# Fitting a minibinder to primosomal replication protein N

An exposed phenylalanine marks one edge of the site on bacterial primosomal replication protein N. Beside it lie a histidine and a patch of aliphatic side chains on the strands, with serine-bearing loops and basic residues around the rim.

Target sequence: MNKLQIDGEITFEDQIRHTPSGLVVQRFKIKHKSLQEEANSKKQVGIEVEAIFINRDIRKEIQVGKKGLFMGFMDKKSYKSTQLIFHVTEIKF

Starting design, a helical minibinder of 65 residues: SMEAQAQRLYPFLVAALDSGKLSGDRKYRAMLSLFQLDEFAAQGPRADKEELQMLMDSVERHFAS

Predicted complex (target, then binder):
């Protein structure tokens, strides 16, 4: 099981890339803040997640300032990388 | 060759996507496979052949039968 769900605000968008096979690749960052429980204590969480959205068409709502619910899975940026990227497969704005 | 086999996957995956018969996870897996093939092609001779073989095996597993 590798399924993640996080809400947040898009704080950065990279230049949209079109691949040779006809895909549209949108890279962006999601800033998330929440109050969580851990061991019966409240913890304030603030994170920024690098994300990638791969589709055949541009998702116009992927813009700095937009808020949404992002769903997908976590993977490495490249085969040998230790850095992670969130592959977003569904977005609710 | 491995490269020639990988190149044959492009029209197969594009046709599968264009068929309109893929949905949900299978549709995303086809798009992800195309993306990964594009990334391997961009690396040229420096591409990791073991990783490319794993990708080709995955495509066969999900779409060939």
């Amino acid at each position: 099981m590798n399924k993640l769900q996080i809400d947040g605000e898009i704080t950065f968008e990279d230049q949209i890339r079109h691949t040779p096979s006809g895909l549209v690749v949108q890279r962006f960052k999601i800033k998330h803040k929440s109050l969580q429980e851990e061991a019966n204590s409240k913890k304030q969480v603030g994170i920024e997640v690098e994300a990638i959205f791969i589709n055949r068409d541009i998702r116009k709502e992927i813009q700095v300032g937009k808020k949404g619910l992002f769903m997908g899975f976590m993977d490495k940026k490249s085969y040998k990388s230790t850095q992670l990227i969130f592959h977003v497969t569904e977005i609710k704005f | 060759s491995m490269e020639a086999q990988a190149q044959r996957l492009y029209p197969f995956l594009v046709a599968a996507l264009d068929s309109g018969k893929l949905s949900g996870d299978r549709k995303y897996r086809a798009m992800l496979s195309l993306f990964q093939l594009d990334e391997f092609a961009a690396q040229g001779p420096r591409a990791d052949k073991e990783e490319l073989q794993m990708l080709m095996d995955s495509v066969e597993r999900h779409f060939a039968s």

All structures and outcomes here are model predictions, and experiments might show something different. Each mutant is made from the working design, the best so far, and compared with it.

## 1. F35I and D48Q

The binder's Phe35, on helix 2, rests against target Val25, Ile52 and Ile54, while its loop residue Asp48 touches target Tyr79. Together, F35I and D48Q are expected to hurt greatly. No reliable complex emerges. A shorter, branched isoleucine may cover the aliphatic patch poorly, although the two replacements cannot be separated.

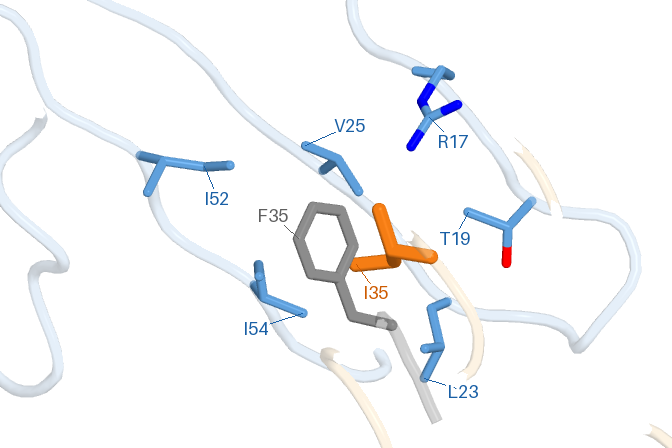
F35I near target Val25, Ile52 and Ile54, with the old side chain gray, the new one orange and target residues blue. Dashes in these pictures mark polar contacts in a single prediction; a bond that most other predictions lack is treated as absent in the text.

## 2. M31R and L32A

Binder Met31 lies against target Leu23, Asn55 and Arg56, and Leu32 grazes target Ile54, Phe73 and His87. Predicted affinity is lower with M31R and L32A, so the starting design stays. Arg31 meets target Ile54 and hydrogen-bonds to Asn55, but binder Leu17 loses its contact with Arg56. A positive charge near that target arginine may cost more than the new bond returns.

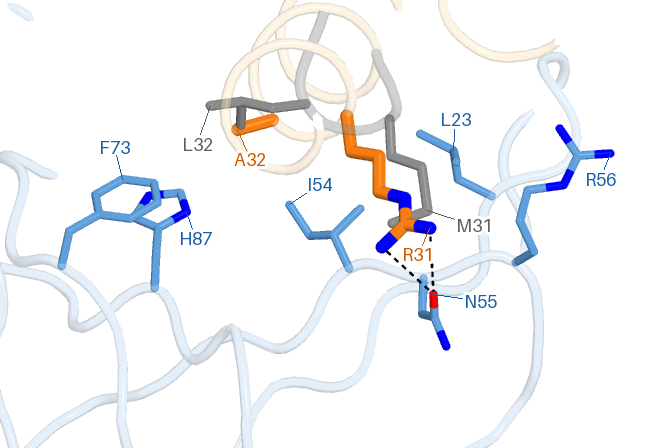
M31R and L32A beside target Leu23, Ile54, Asn55 and Arg56.

## 3. Q7R, P11G, L32A and D38E

Binder Asp38 hydrogen-bonds to target Thr19 and Ser21 and touches Pro20. Leu32 is marginal to the interface, and Gln7 and Pro11 make no lasting contact. The combination is computed to be favorable, and all four replacements enter the working design.

Glu38 keeps the same hydrogen bonds, including one to the Ser21 backbone. Binder Tyr28 and Met31 now reach target Ile54, while some packing against Ser21 and Arg56 disappears. The longer acid may let helix 2 settle differently on the strands, but its share of the gain is not isolated.

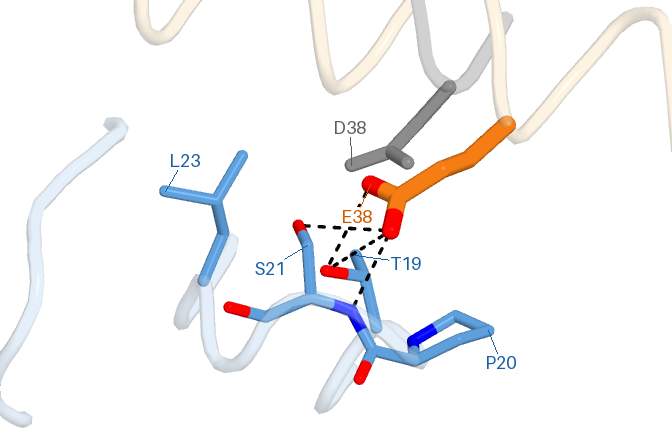
D38E with target Thr19, Pro20, Ser21 and Leu23.

## 4. Y28E, L34N, E38I and E39Y

Along binder helix 2, Tyr28 contacts target Ile54, Phe73, His87 and Thr89, Leu34 covers Ser21 and Leu23, Glu38 bonds to Thr19 and Ser21, and Glu39 pairs with Arg17. Predicted affinity is far lower when all four are replaced. The binder has no dependable placement, plausibly because packing, hydrogen bonds and a salt bridge are disturbed at once.

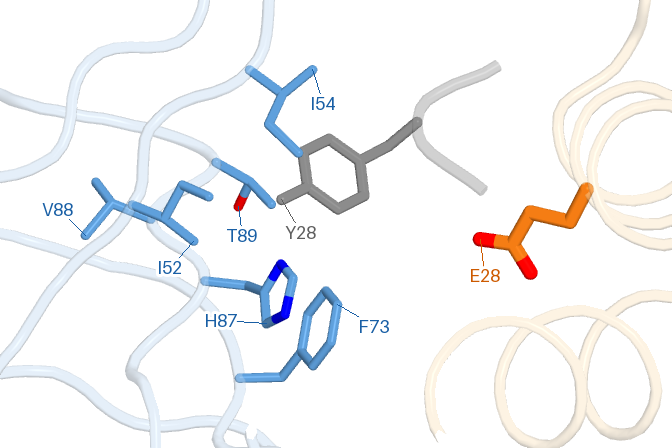
Y28E laid onto the earlier pose, among target Ile54, Phe73, His87 and Thr89.

## 5. E3R and Y28N

Binder Glu3 has no stable partner on the target, whereas Tyr28 both packs on the strands and hydrogen-bonds to target His87. This pair is computed to be strongly unfavorable. The complex is left uncertain. Y28N is the likelier cause, since asparagine is probably too short to span the space the ring fills.

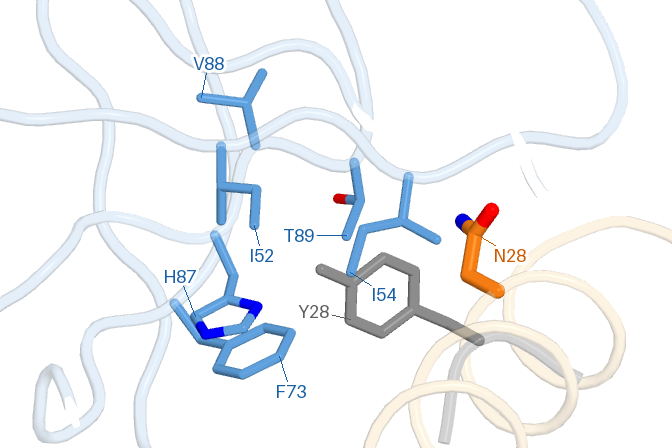
Y28N with target Ile54, Phe73, His87 and Thr89.

## 6. Y28H, A32L, L34A and E51V

This mutant alters binder Tyr28 and Leu34 again, along with Ala32, which brushes target Ile54. It also replaces Glu51 on helix 3, which hydrogen-bonds to target Ser78 and the backbone of Tyr79 and Lys80. The set is expected to hurt badly. No trustworthy pose results. Valine cannot make the carboxylate's bonds, and alanine offers target Leu23 less surface, so several losses may add up.

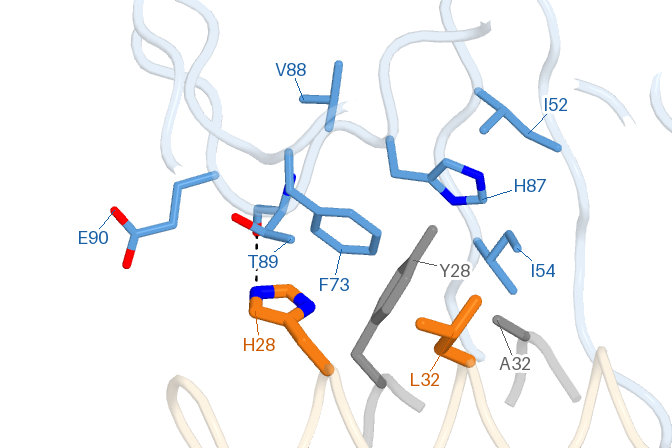
Y28H and A32L near target Ile54, Phe73 and His87.

## 7. A32F, L34H, E38L and E51Y

Binder Glu38 and Glu51 each hold a target loop, at Ser21 and Ser78 respectively, while Ala32 and Leu34 face target Ile54 and Leu23. With these replacements, predicted affinity falls steeply. New contacts cannot be assigned, but exchanging both carboxylates for bulky neutral groups probably leaves the loops without suitable partners.

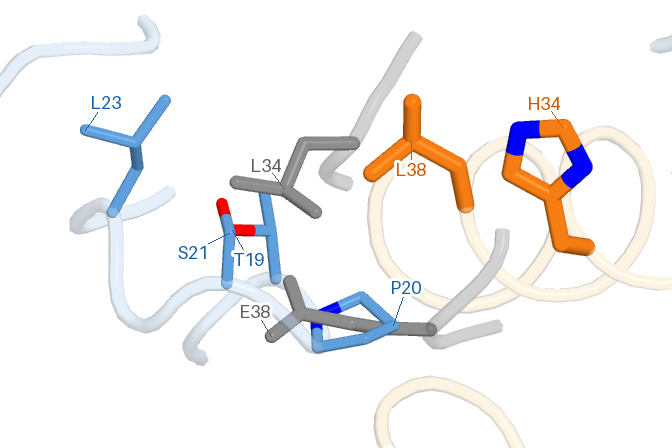
E38L and L34H beside target Thr19, Pro20, Ser21 and Leu23.

## 8. R7Q, F12V, Y28Q and M31A

Binder Arg7 and Phe12 make no steady contact. Tyr28 bonds to target His87, and Met31 lies across target Leu23, Ile54 and Asn55. The four replacements are expected to help, and they are carried forward.

Gln28 preserves the His87 hydrogen bond and the packing with Phe73 and Thr89, while Ala31 touches Ile54. Binder Asp25 gains contact with target Phe73, and Phe35 with target Thr19. Slimmer side chains at 28 and 31 may let the helix sit closer, though neither can be credited alone.

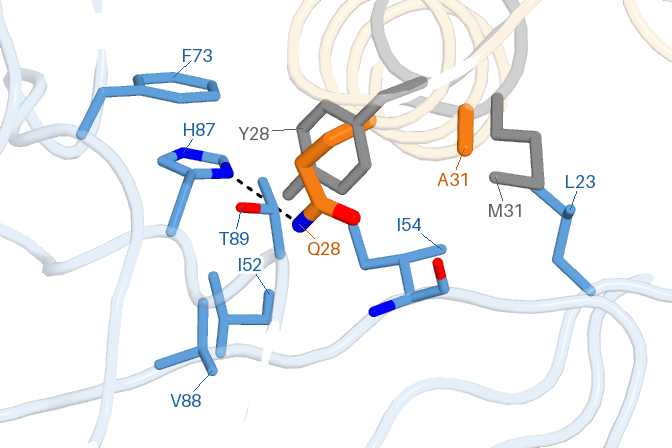
Y28Q and M31A with target Leu23, Ile54, Phe73, His87 and Thr89.

## 9. V14I and D25E

Binder Val14 only skims target Ser21, while Asp25 touches target Phe73 and forms a salt bridge with Lys3. Predicted affinity is higher for this mutant, which becomes the working design. Ile14 remains peripheral, and Glu25 keeps Phe73 but gives up the salt bridge. These contacts do not explain the gain.

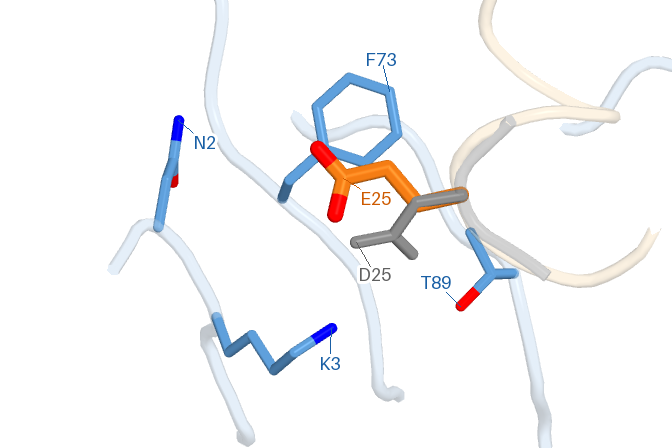
D25E near target Asn2, Lys3, Phe73 and Thr89.

## 10. E25Q, E38D, E51A and M54N

Binder Glu25 leans on target Phe73 and binder Met54 on target Tyr79, while Glu38 and Glu51 hold the two loops. The combination is computed to be highly unfavorable and gives no reliable pose. Aspartate at 38 makes the loop bonds in the starting design, so suspicion falls at least as much on the helix 3 replacements.

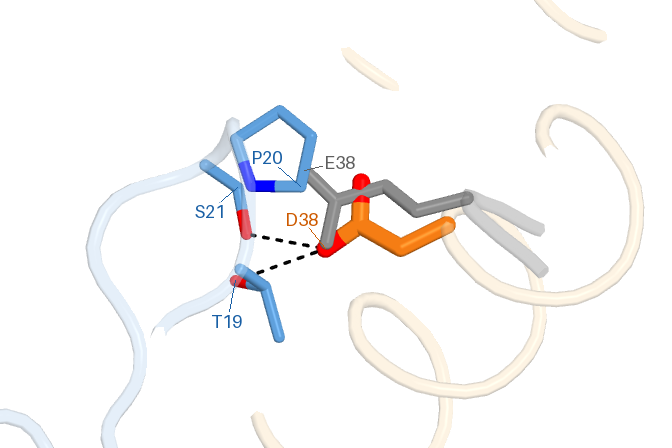
E38D beside target Thr19, Pro20 and Ser21.

## 11. Q28F, A32S, E38N and E39D

In the working design, Gln28 hydrogen-bonds to the target backbone at Ile52 and Ile54 as well as to His87. Binder Ala32 sits nearby, Glu38 holds target Thr19 and Ser21, and Glu39 pairs with target Arg17. These replacements are expected to hurt severely. The binding mode is unresolved. A phenyl ring cannot supply the amide's hydrogen bonds, and the shorter residues at 38 and 39 may add to the loss.

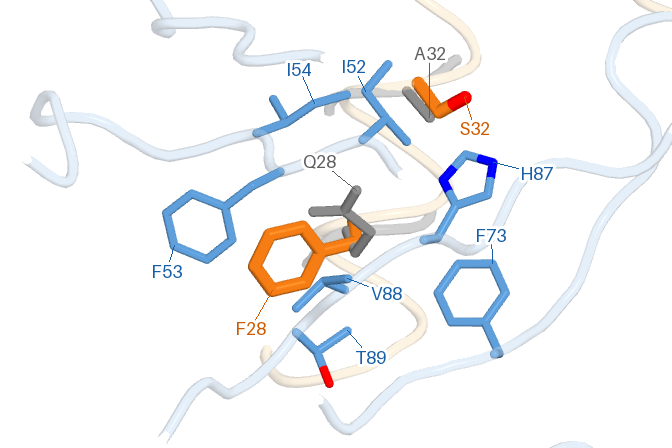
Q28F and A32S among target Ile52, Ile54, Phe73 and His87.

## 12. I14Q, G24N, E38H and D48W

Binder Ile14 and Gly24 lightly touch target Ser21 and Thr89, Glu38 bonds to the Ser21 loop, and Asp48 forms a salt bridge with target Lys80. Predicted affinity is much lower for this mutant. With no credible complex to inspect, the loss of both acids is only a plausible explanation.

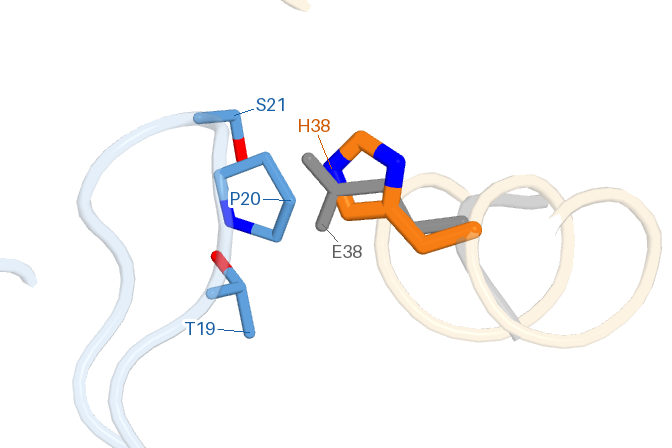
E38H laid onto the earlier pose, by target Thr19, Pro20 and Ser21.

## 13. K27E and A31R

Binder Lys27 donates a hydrogen bond to target Asn55, and Ala31 nestles against target Leu23 and Ile54. The pair is computed to be very unfavorable. Glu27 makes no lasting contact, and Arg31 takes over the Asn55 bond. Binder Gln28 loses its bond to the Ile54 backbone, and both it and Glu25 leave target Phe73. This suggests that arginine's bulk pries this end of the helix away.

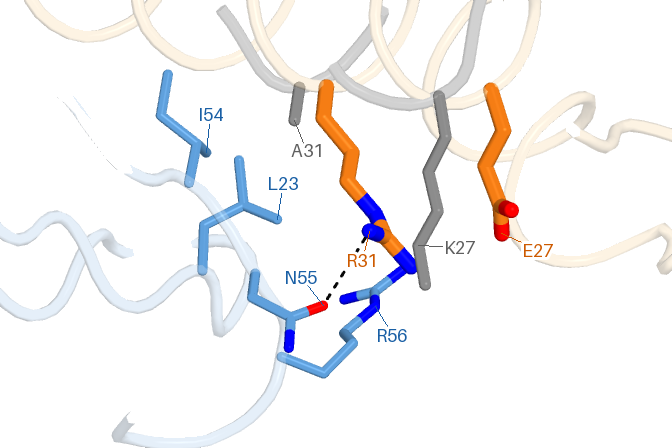
A31R and K27E with target Leu23, Ile54, Asn55 and Arg56.

## 14. Y10F, E25V, E38D and E51Q

Binder Tyr10 grazes target Pro20 and Ser21, Glu25 touches target Phe73, and Glu38 and Glu51 bond to the loops. Despite mostly conservative replacements, predicted affinity drops sharply. No pose is well defined. The loops may be sensitive to the reach and charge of their partners, though no single cause is isolated.

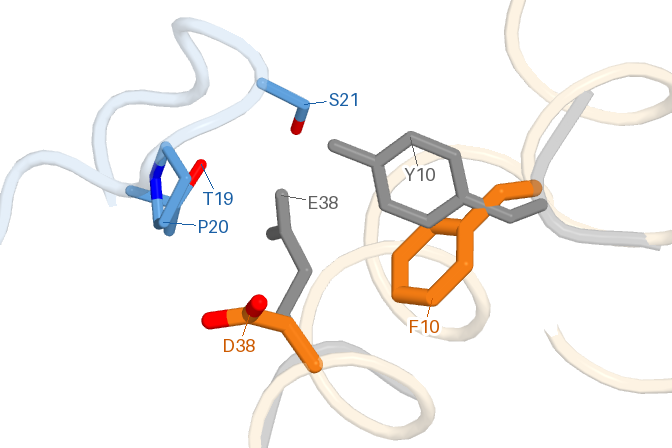
E38D and Y10F laid onto the earlier pose, near target Thr19, Pro20 and Ser21.

## 15. F35Q and E38R

Binder Phe35 now covers target Arg17, Thr19, Val25 and Ile54, one helical turn from the Glu38 hydrogen bonds. F35Q with E38R is expected to hurt greatly. The binder cannot be placed with confidence. A polar amide probably suits the aliphatic patch poorly, and arginine brings donors where the loop previously met an acceptor.

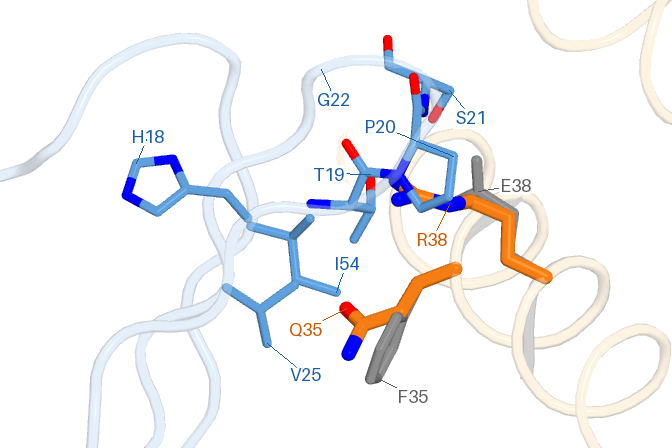
F35Q and E38R beside target Thr19, Ser21, Val25 and Ile54.

## 16. Y10W and A31L

Binder Tyr10 lies at the fringe of target Pro20 and Ser21, and Ala31 fits against target Leu23 and Ile54. Enlarging both is computed to be strongly unfavorable. The pose shifts, with Trp10 on Ser21 and Leu31 against target Asn55 and Arg56. Binder Lys27 loses its bond to Asn55, Gln28 its bond to the Ile54 backbone, and Glu25 its contact with Phe73. Since leucine is neutral, size alone may be a problem at 31 in this design.

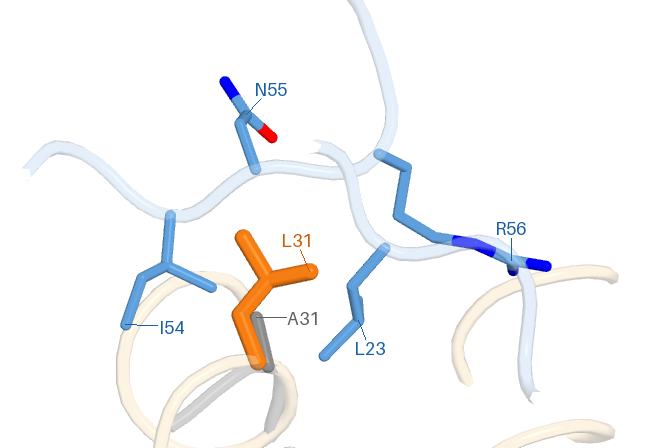
A31L with the old binder laid onto the new pose, near target Leu23, Ile54, Asn55 and Arg56.

## 17. I14T, L17Q, R29V and F35H

On the binder, Ile14 and Leu17 make only glancing contacts, Arg29 rests on target Phe73, and Phe35 covers the patch around target Val25. Predicted affinity is far lower after these replacements. The complex is uncertain. Histidine keeps a ring at 35 but may be too polar, and valine at 29 may fall short of Phe73.

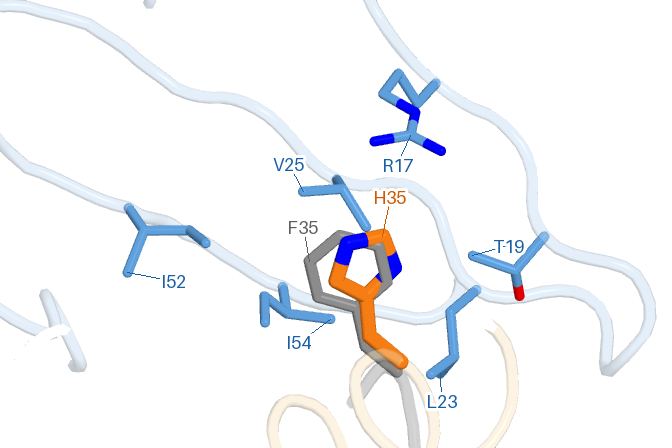
F35H laid onto the earlier pose, with target Arg17, Thr19, Val25 and Ile54.

## 18. Y10N, R29F, F35D and E51S

Binder Tyr10 is peripheral, while Arg29, Phe35 and Glu51 engage the target's Phe73, aliphatic patch and Ser78 loop. This mutant is expected to hurt heavily and yields no dependable structure. Burying a carboxylate against target Val25 and Ile54 would be costly, and serine probably cannot replace the Glu51 bonds.

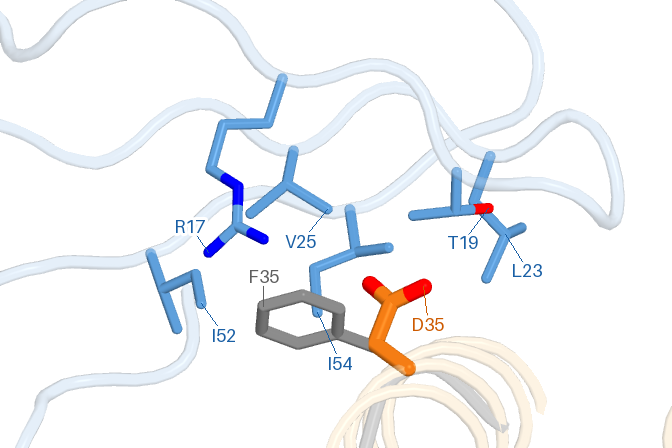
F35D laid onto the earlier pose, among target Arg17, Val25, Ile52 and Ile54.

## 19. I14V, Q28M, A31R and H62R

Binder Gln28 bonds to the target backbone and His87, and Ala31 touches target Leu23 and Ile54. Ile14 barely reaches the target, and His62 has no steady contact. The set is computed to be highly unfavorable. Met28 retains only packing with Thr89, while Arg31 bonds to Asn55 in place of Lys27 and sits close to target Arg56. Lost hydrogen bonds and charge repulsion are both likely contributors.

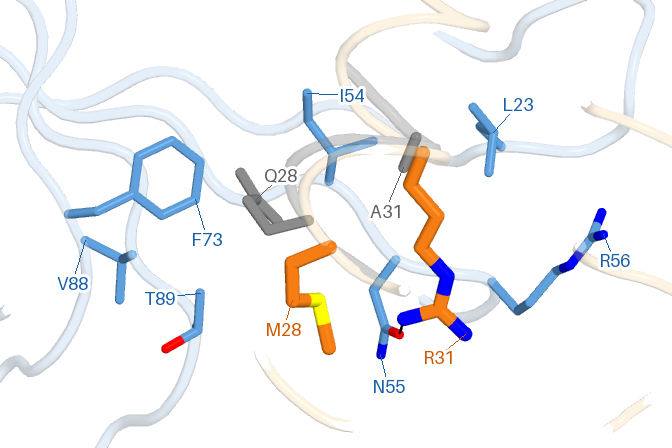
Q28M and A31R with target Leu23, Asn55, Arg56 and Thr89.

## What the target asks of a binder

The best design is mutant 9, with a predicted affinity far higher than that of the start and a confidently modelled interface. It carries P11G, F12V, V14I, D25E, Y28Q, M31A, L32A and D38E.

Final sequence: SMEAQAQRLYGVLIAALDSGKLSGERKQRAAASLFQLEEFAAQGPRADKEELQMLMDSVERHFAS

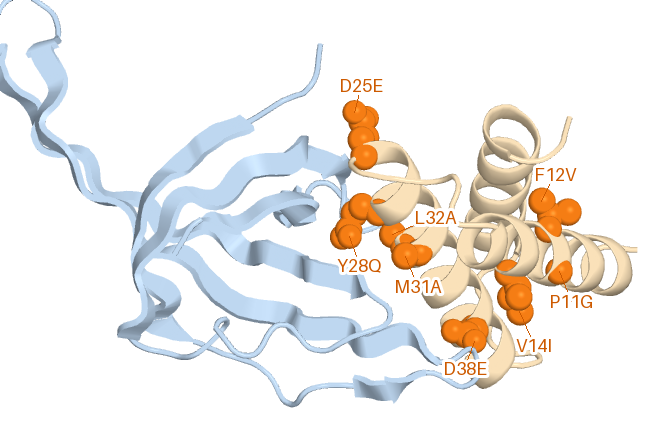
The final complex, with the target pale blue, the binder pale orange and side chains that differ from the start as orange spheres.

The predictions favor an interface centered on binder helix 2. At 28 they favor glutamine, whose amide reaches target His87 and the backbone of Ile52 and Ile54, although tyrosine is also accommodated. They favor a small alanine at 31 against target Leu23 and Ile54, leucine at 34 over Leu23, and phenylalanine at 35 over Val25 and Ile54.

Glutamates at binder positions 38 and 51 suit the target loops at Ser21 and Ser78, which offer hydroxyl and backbone hydrogen bonds. Around the rim, binder Asp18 pairs with target Arg56, Glu39 with Arg17, and Asp48 and Glu50 with Lys80.

Because every mutant combines replacements, these preferences remain inferences. The predictions weigh against bulk or positive charge at 31, smaller or polar residues at 35, side chains at 28 that cannot reach and hydrogen-bond to target His87, and the loss of either loop-binding carboxylate.